Mutating an antibody Fv against a Leptonema lipoprotein

The target was a putative lipoprotein from Leptonema, or possibly one domain of it.

Target sequence: MARILVLAILTLLFTACHDPVEQKCLKICDKVVQCAASDQGAELQTRVRISCMDGCTIHQADILECYNENMECETLGKCMFNAIMSQY

Starting Fv, with its heavy and light chains each numbered sequentially: VH: QVQLVQSGAEVKKPGSSVKVSCKASGYTFTYNAINWVRQAPGQGLEWMGRVVAYSGSTDYAEKFKKRVTITADKSTSTAYMELSSLRSEDTAVYYCARALFPYLAFAYWGQGTLVTVSS VL: EIVLTQSPDFQSVTPKEKVTITCSANSASPFYYWYQQKPDQSPKLWVHGGNYLESGVPSRFSGSGSGTDFTLTINSLEAEDAATYYCHHVYNYISTFGGGTKVEIK

Predicted complex (target, then binder):
Amino acid sequence: MARILVLAILTLLFTACHDPVEQKCLKICDKVVQCAASDQGAELQTRVRISCMDGCTIHQADILECYNENMECETLGKCMFNAIMSQY
Amino acid sequence: QVQLVQSGAEVKKPGSSVKVSCKASGYTFTYNAINWVRQAPGQGLEWMGRVVAYSGSTDYAEKFKKRVTITADKSTSTAYMELSSLRSEDTAVYYCARALFPYLAFAYWGQGTLVTVSS
Amino acid sequence: EIVLTQSPDFQSVTPKEKVTITCSANSASPFYYWYQQKPDQSPKLWVHGGNYLESGVPSRFSGSGSGTDFTLTINSLEAEDAATYYCHHVYNYISTFGGGTKVEIK
């Protein structure tokens, strides 16, 4: 009984880790890594992804006002720069 | 490996122009921007401007705006910086640098090109 | 006009002592960086923004700051850290460098 309940709770926690905000930022940041570091080693790609996720989770509303999944790297760069700079 | 290889040193007379090249390899050239930074002997770094390789869009520092032209040739993965109306004060090492993302840190630098302006 | 003031211009520091370099901008931005430059070499990106060290940068280096004021710290100076350090600030697509800080071993 207790062990089955613990496994069920862990399964629910794994499912809840895919919240909509995180999923949108994961897609955006995959594109950012493609633009900035796709030809780089895994360490640099990971650092770029982490930095992007931090910025995206804070500034998601402003990023989504300009973000389009078909953007080329220049337009994406402006979109993210302006969204982050809007608070300064 | 990301490389930025610049053209060789130049000696110029006052009033002339110089055009420095920066050949990029090891990454997708059109994904990023090339920035130009100069350093006079014994002095600090001075940002001159940038070109976004995809669109050719430029931003220039106000100090150089009337004399600098920065361009990119996508077919050769090469950026150029041309500085006109040279003065002795323009004697410097000129660097090209690739940003991590078009408007961010300069993660990769060329070897520098010494331009000497003397009479 | 964007102004980025870096201080001090020069430090001569006993090995193992702490080095602190500051930059102050007249416009707030989260986009600031630190570069290390040794004589006759190109600058190297060293620290991003808050405290994101480039690959291969020793953990004795740290960055901190907010909006207009940024600090680079070397907790315990090593001989190989003797170099000139530059801050870099981006505001409205304009990049500005600080004047540099030359760090020497005493």

None of these antibodies was made or assayed; all structures and binding effects are computed predictions.

The first mutant carried light Gly50→Phe, at a CDR-L2 position with no stable contact with the target. On prediction, the mutation seemed neutral for binding. The phenylalanine found no lasting partner either, which suggests that there was room for a ring but little for it to bury. The starting design remained the template, the best design so far and the basis of the next mutant.

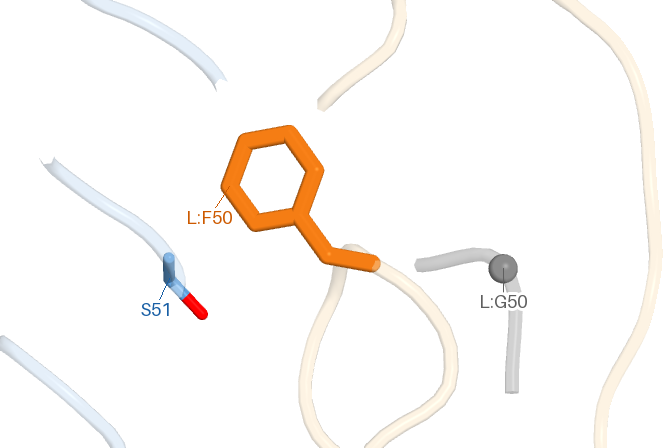
Light Gly50→Phe near target Ser51, with the old side chain in gray, the new one in orange and the target in blue. Only one of the repeated predictions is pictured each time, with dashes for its possible hydrogen bonds; only those that persist from model to model count as bonds in the text.

Heavy Tyr54, in CDR-H2, rested against Glu72 in a target loop. The mutation Tyr54→Phe was predicted to destabilize the complex severely, and it was discarded. The mutant could not be placed reliably on the target, so its contacts were unknown. Only a hydroxyl had been removed, and a wholly nonpolar ring may have been a poor neighbor for this acidic surface.

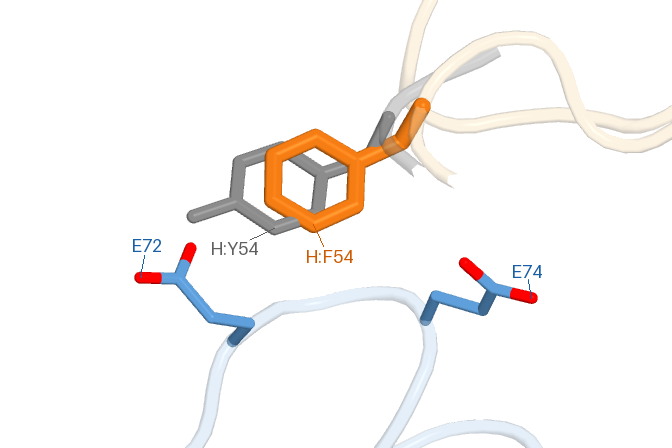
Heavy Tyr54→Phe beside target Glu72 and Glu74.

In CDR-L1, light Ala28 lay against target Tyr88. Following Ala28→Tyr, the antibody was expected to bind far less tightly than the template. No dependable binding mode emerged. A space that suited a methyl group may have been too small for a phenol ring, and the alanine was retained.

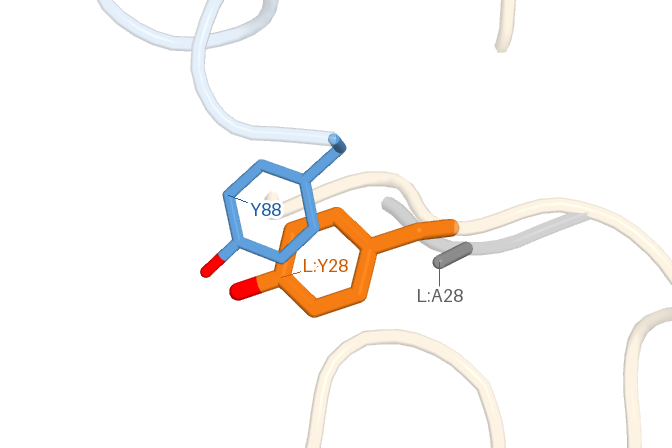
Light Ala28→Tyr near target Tyr88, with the mutant laid onto the template's pose.

The next mutant combined heavy Tyr54→Asp with heavy Pro102→Asn. The tyrosine had leaned on target Glu72, while the proline, in CDR-H3, had only grazed target Cys73 and Glu74. When both mutations were introduced, predicted binding improved, and this mutant became the template. Neither new residue held a steady contact. Elsewhere, heavy Leu104 reached target Phe81, heavy Tyr31 left target Gln34 and Cys73, and heavy Arg98 lost its hydrogen bond to the backbone of target Ala36. These shifts did not readily explain the gain, and neither mutation could be credited alone. The comparison with phenylalanine hinted that polarity mattered more than a ring at heavy position 54.

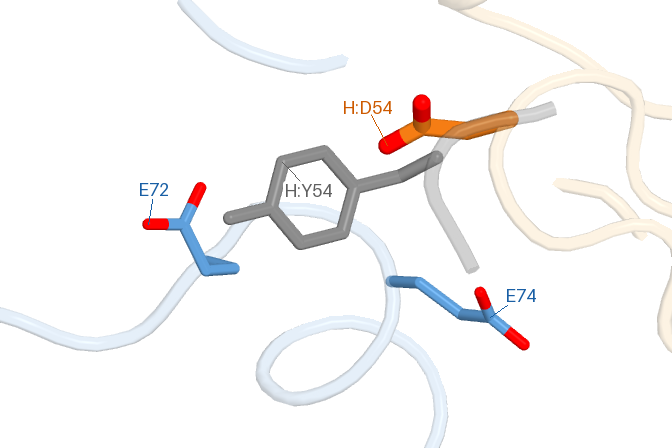
Heavy Tyr54→Asp, one of the paired mutations, beside target Glu72 and Glu74.

Heavy Ala53→Pro altered a CDR-H2 residue that did not steadily touch the target. According to the model, it likely had no effect on binding. The proline also stayed clear of the target. The loop apparently tolerated its restricted backbone without benefiting, and the template was unchanged.

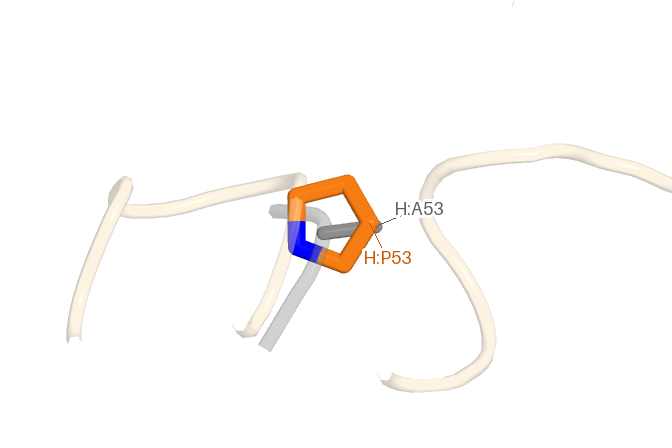
Heavy Ala53→Pro, with no target residue close enough to be drawn.

Light Phe31, in CDR-L1, sat against Phe81, Ile84 and Met85 on a target helix. The Phe31→Tyr mutant seemed, in prediction, to bind much less strongly than the template. Its position on the target was uncertain. All of the old partners were nonpolar, so the added hydroxyl may have crowded them or been buried without a hydrogen bond. Phenylalanine was kept.

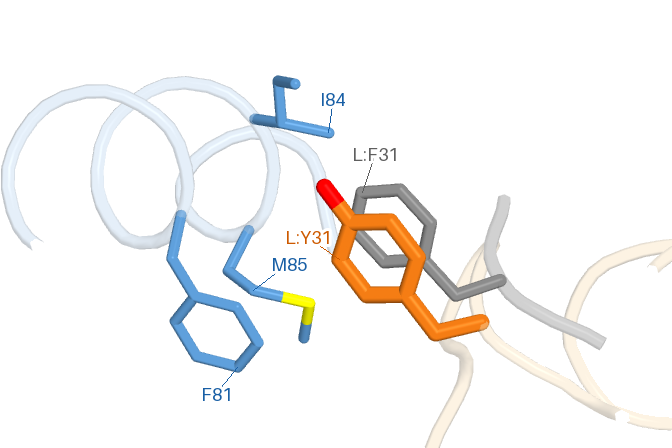
Light Phe31→Tyr against target Phe81, Ile84 and Met85.

Heavy Asn32→Tyr replaced a CDR-H1 residue that just brushed target Ala36. The calculation indicated that it hurt binding badly, and it was not carried forward. No trustworthy complex was obtained. A faint contact need not mean spare room, and the ring may have collided with the target helix or displaced neighboring antibody loops.

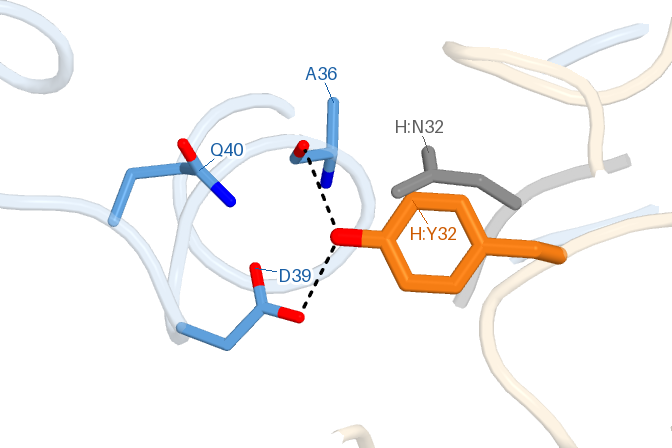
Heavy Asn32→Tyr near target Ala36, Asp39 and Gln40.

Light Ser29, in CDR-L1, made only glancing contact with target Met85 and Tyr88. The computed outcome of Ser29→Gln was a greatly destabilized complex, so serine stayed. This mutant also lacked a well-defined pose. Together with the result at light Ala28, it suggested that this stretch of the loop had little room for larger side chains.

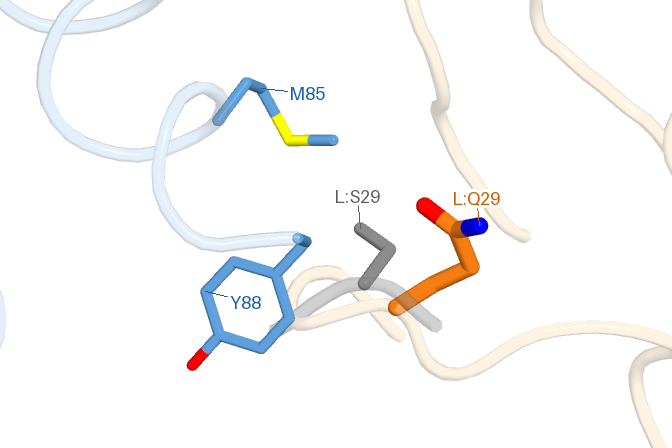
Light Ser29→Gln near target Met85 and Tyr88, with the mutant laid onto the template's pose.

Heavy Gly26, in CDR-H1, had no persistent partner on the target. After Gly26→Val, the antibody was expected to bind about as tightly as the template. The valine had no partner either, although heavy Thr28 settled against target Asp39 and light Ser29 against target Met85. These peripheral contacts evidently added little, and the mutation was not adopted.

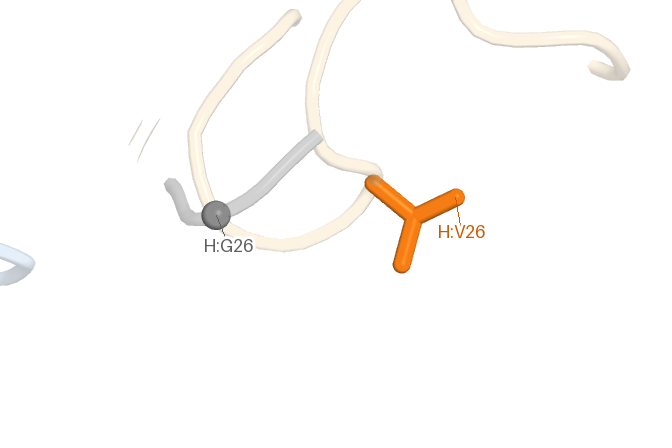
Heavy Gly26→Val, with the template laid onto the new pose and no target residue close enough to be drawn.

Another mutant paired heavy Phe101→Leu with light Asn92→Val. The phenylalanine, in CDR-H3, nestled among target Val32, Ala36, Gly77 and Met80, while the asparagine, in CDR-L3, skimmed target Phe81 and Met85. With both mutations in the template, predicted binding was drastically weakened, and both were dropped. The model could not settle on a complex. Leucine may have underfilled the nonpolar hollow between the target helices, but the light-chain mutation could also have been responsible.

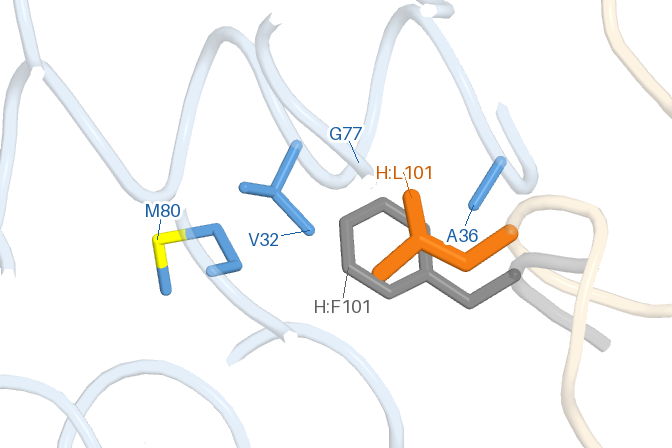
Heavy Phe101→Leu, one of the paired mutations, among target Val32, Ala36, Gly77 and Met80.

Heavy Val52, in CDR-H2, lay against target Glu74. The model indicated that Val52→Leu likely enhanced binding, and the mutant became the template. Leucine kept the contact, heavy Asp54 gained a backbone hydrogen bond to Glu74, and heavy Tyr31 returned to target Cys73. The longer side chain probably fitted the glutamate's methylene groups better and adjusted the seating of the loop. The gain came even though Asp54 now lay close to the like charge of Glu74.

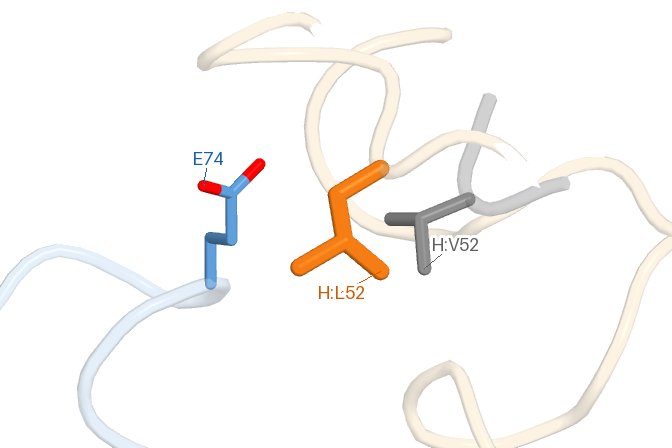
Heavy Val52→Leu against target Glu74.

Heavy Tyr31, in CDR-H1, now touched target Cys35 and Cys73. The Tyr31→Ser mutant appeared in the model to bind more strongly, and it replaced the template. Serine kept only the Cys73 contact. Heavy Asn102 came to rest on target Glu74 and hydrogen-bonded to its backbone, and heavy Val2 met target Asp39, while heavy Phe101 left target Met80 and heavy Leu104 left target Phe81. Removing the ring may have let the heavy chain shift into a more comfortable fit.

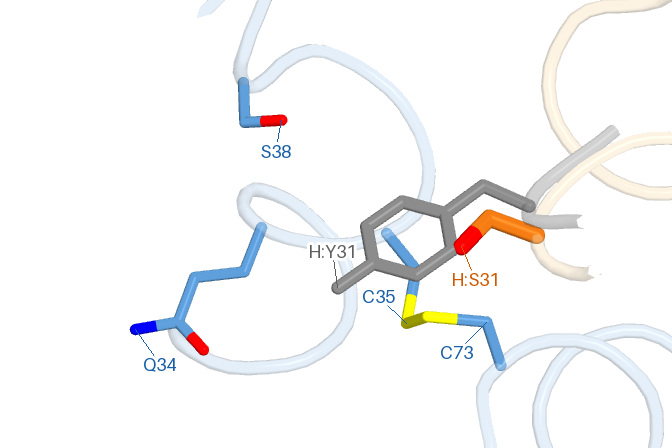
Heavy Tyr31→Ser near target Gln34, Cys35, Ser38 and Cys73.

Heavy Leu52, which by then spanned target Glu74 and Lys78, was changed next, by Leu52→Ser. The prediction was that this hurt binding greatly, so leucine was retained. Serine hydrogen-bonded to Glu74, and heavy Phe101 regained target Met80. However, the nonpolar contacts at position 52 vanished, as did the backbone hydrogen bond from heavy Asp54 to Glu74 and the contacts of heavy Val2 and Ser31. Valine, leucine and serine together suggested that covering the hydrocarbon stems of these charged residues was worth more than a hydrogen bond from this side chain.

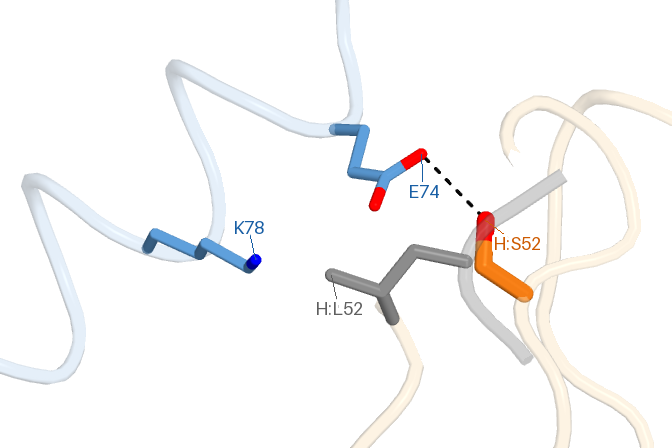
Heavy Leu52→Ser beside target Glu74 and Lys78.

Heavy Tyr103, in CDR-H3, lay across target Lys78 and Phe81. In the model, Tyr103→Ser strongly destabilized the complex, and the template stood. Serine made no stable contact, heavy Asn102 drew away from target Gly77, and heavy Val2 left target Asp39. The ring had probably both covered the lysine stem and the phenylalanine and held CDR-H3 against the helix.

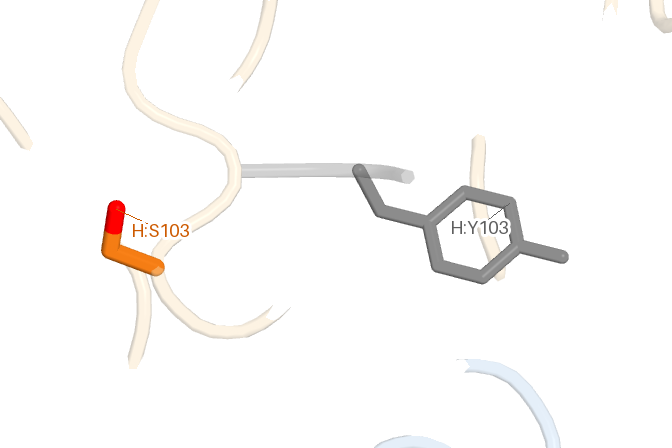
Heavy Tyr103→Ser, with the template laid onto the new pose and no target residue close enough to be drawn.

Light Glu54, in CDR-L2, was in marginal contact with target Gln40. Following Glu54→Gln, the antibody was predicted to bind more tightly, and the mutation was kept. The new glutamine hydrogen-bonded to Gln40, heavy Leu100 closed against that same residue, and light Tyr52 gained a hydrogen bond to the backbone of target Leu44. An amide can both donate and accept hydrogen bonds, and losing the negative charge may also have eased the approach to a region containing target Asp39 and Glu43.

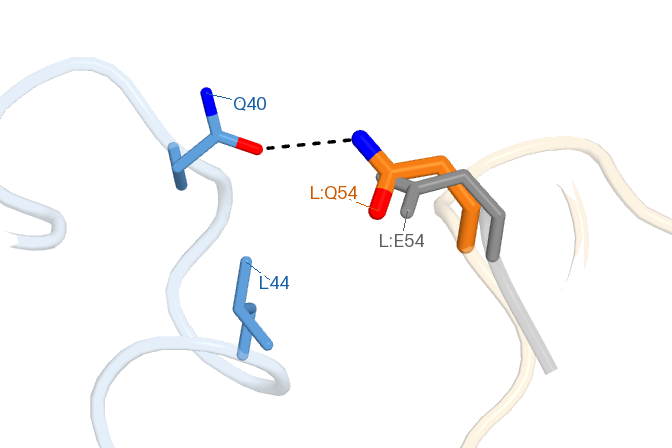
Light Glu54→Gln near target Gln40 and Leu44.

This mutant was the best overall, with a confidently modelled interface and far better predicted binding than the starting Fv. It carried heavy Tyr31→Ser, Val52→Leu, Tyr54→Asp and Pro102→Asn, together with light Glu54→Gln.

Final Fv: VH: QVQLVQSGAEVKKPGSSVKVSCKASGYTFTSNAINWVRQAPGQGLEWMGRVLADSGSTDYAEKFKKRVTITADKSTSTAYMELSSLRSEDTAVYYCARALFNYLAFAYWGQGTLVTVSS VL: EIVLTQSPDFQSVTPKEKVTITCSANSASPFYYWYQQKPDQSPKLWVHGGNYLQSGVPSRFSGSGSGTDFTLTINSLEAEDAATYYCHHVYNYISTFGGGTKVEIK

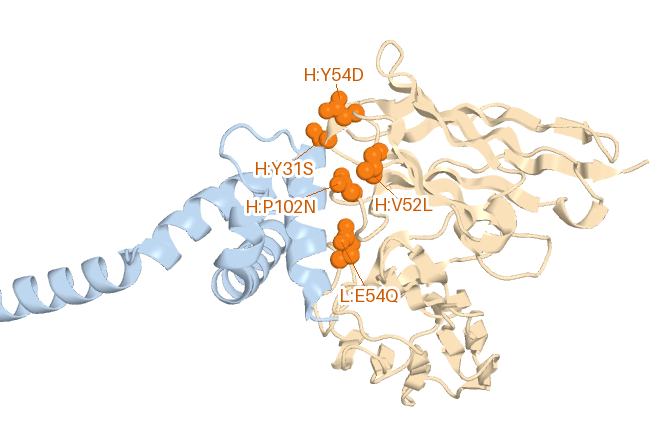
The final complex, with the target in pale blue, the antibody in pale orange and the mutated side chains as orange spheres.

The predictions favored aromatic side chains over the target's nonpolar helical surfaces. Heavy Phe101 sat among target Val32, Cys35, Ala36, Cys73, Leu76 and Gly77, although it was never mutated alone. Heavy Tyr103 covered target Lys78 and Phe81, and light Phe31 covered target Phe81, Ile84 and Met85. Around target Glu74, the favored arrangement was a leucine at heavy position 52, with hydrogen bonds from the CDR-H2 backbone, heavy Ser55 and heavy Asn102. Target Asp39 and Gln40 were met by polar partners: a salt bridge from heavy Arg98, and hydrogen bonds from heavy Tyr108 and a neutral amide at light position 54. Serine was preferred to tyrosine at heavy position 31.

The predictions argued against larger side chains at light positions 28 and 29 and heavy position 32, a hydroxyl on light Phe31, phenylalanine at heavy position 54, and shrinking heavy position 52 or 103 to serine. Single mutations at positions that stayed out of contact with the target offered no predicted gain.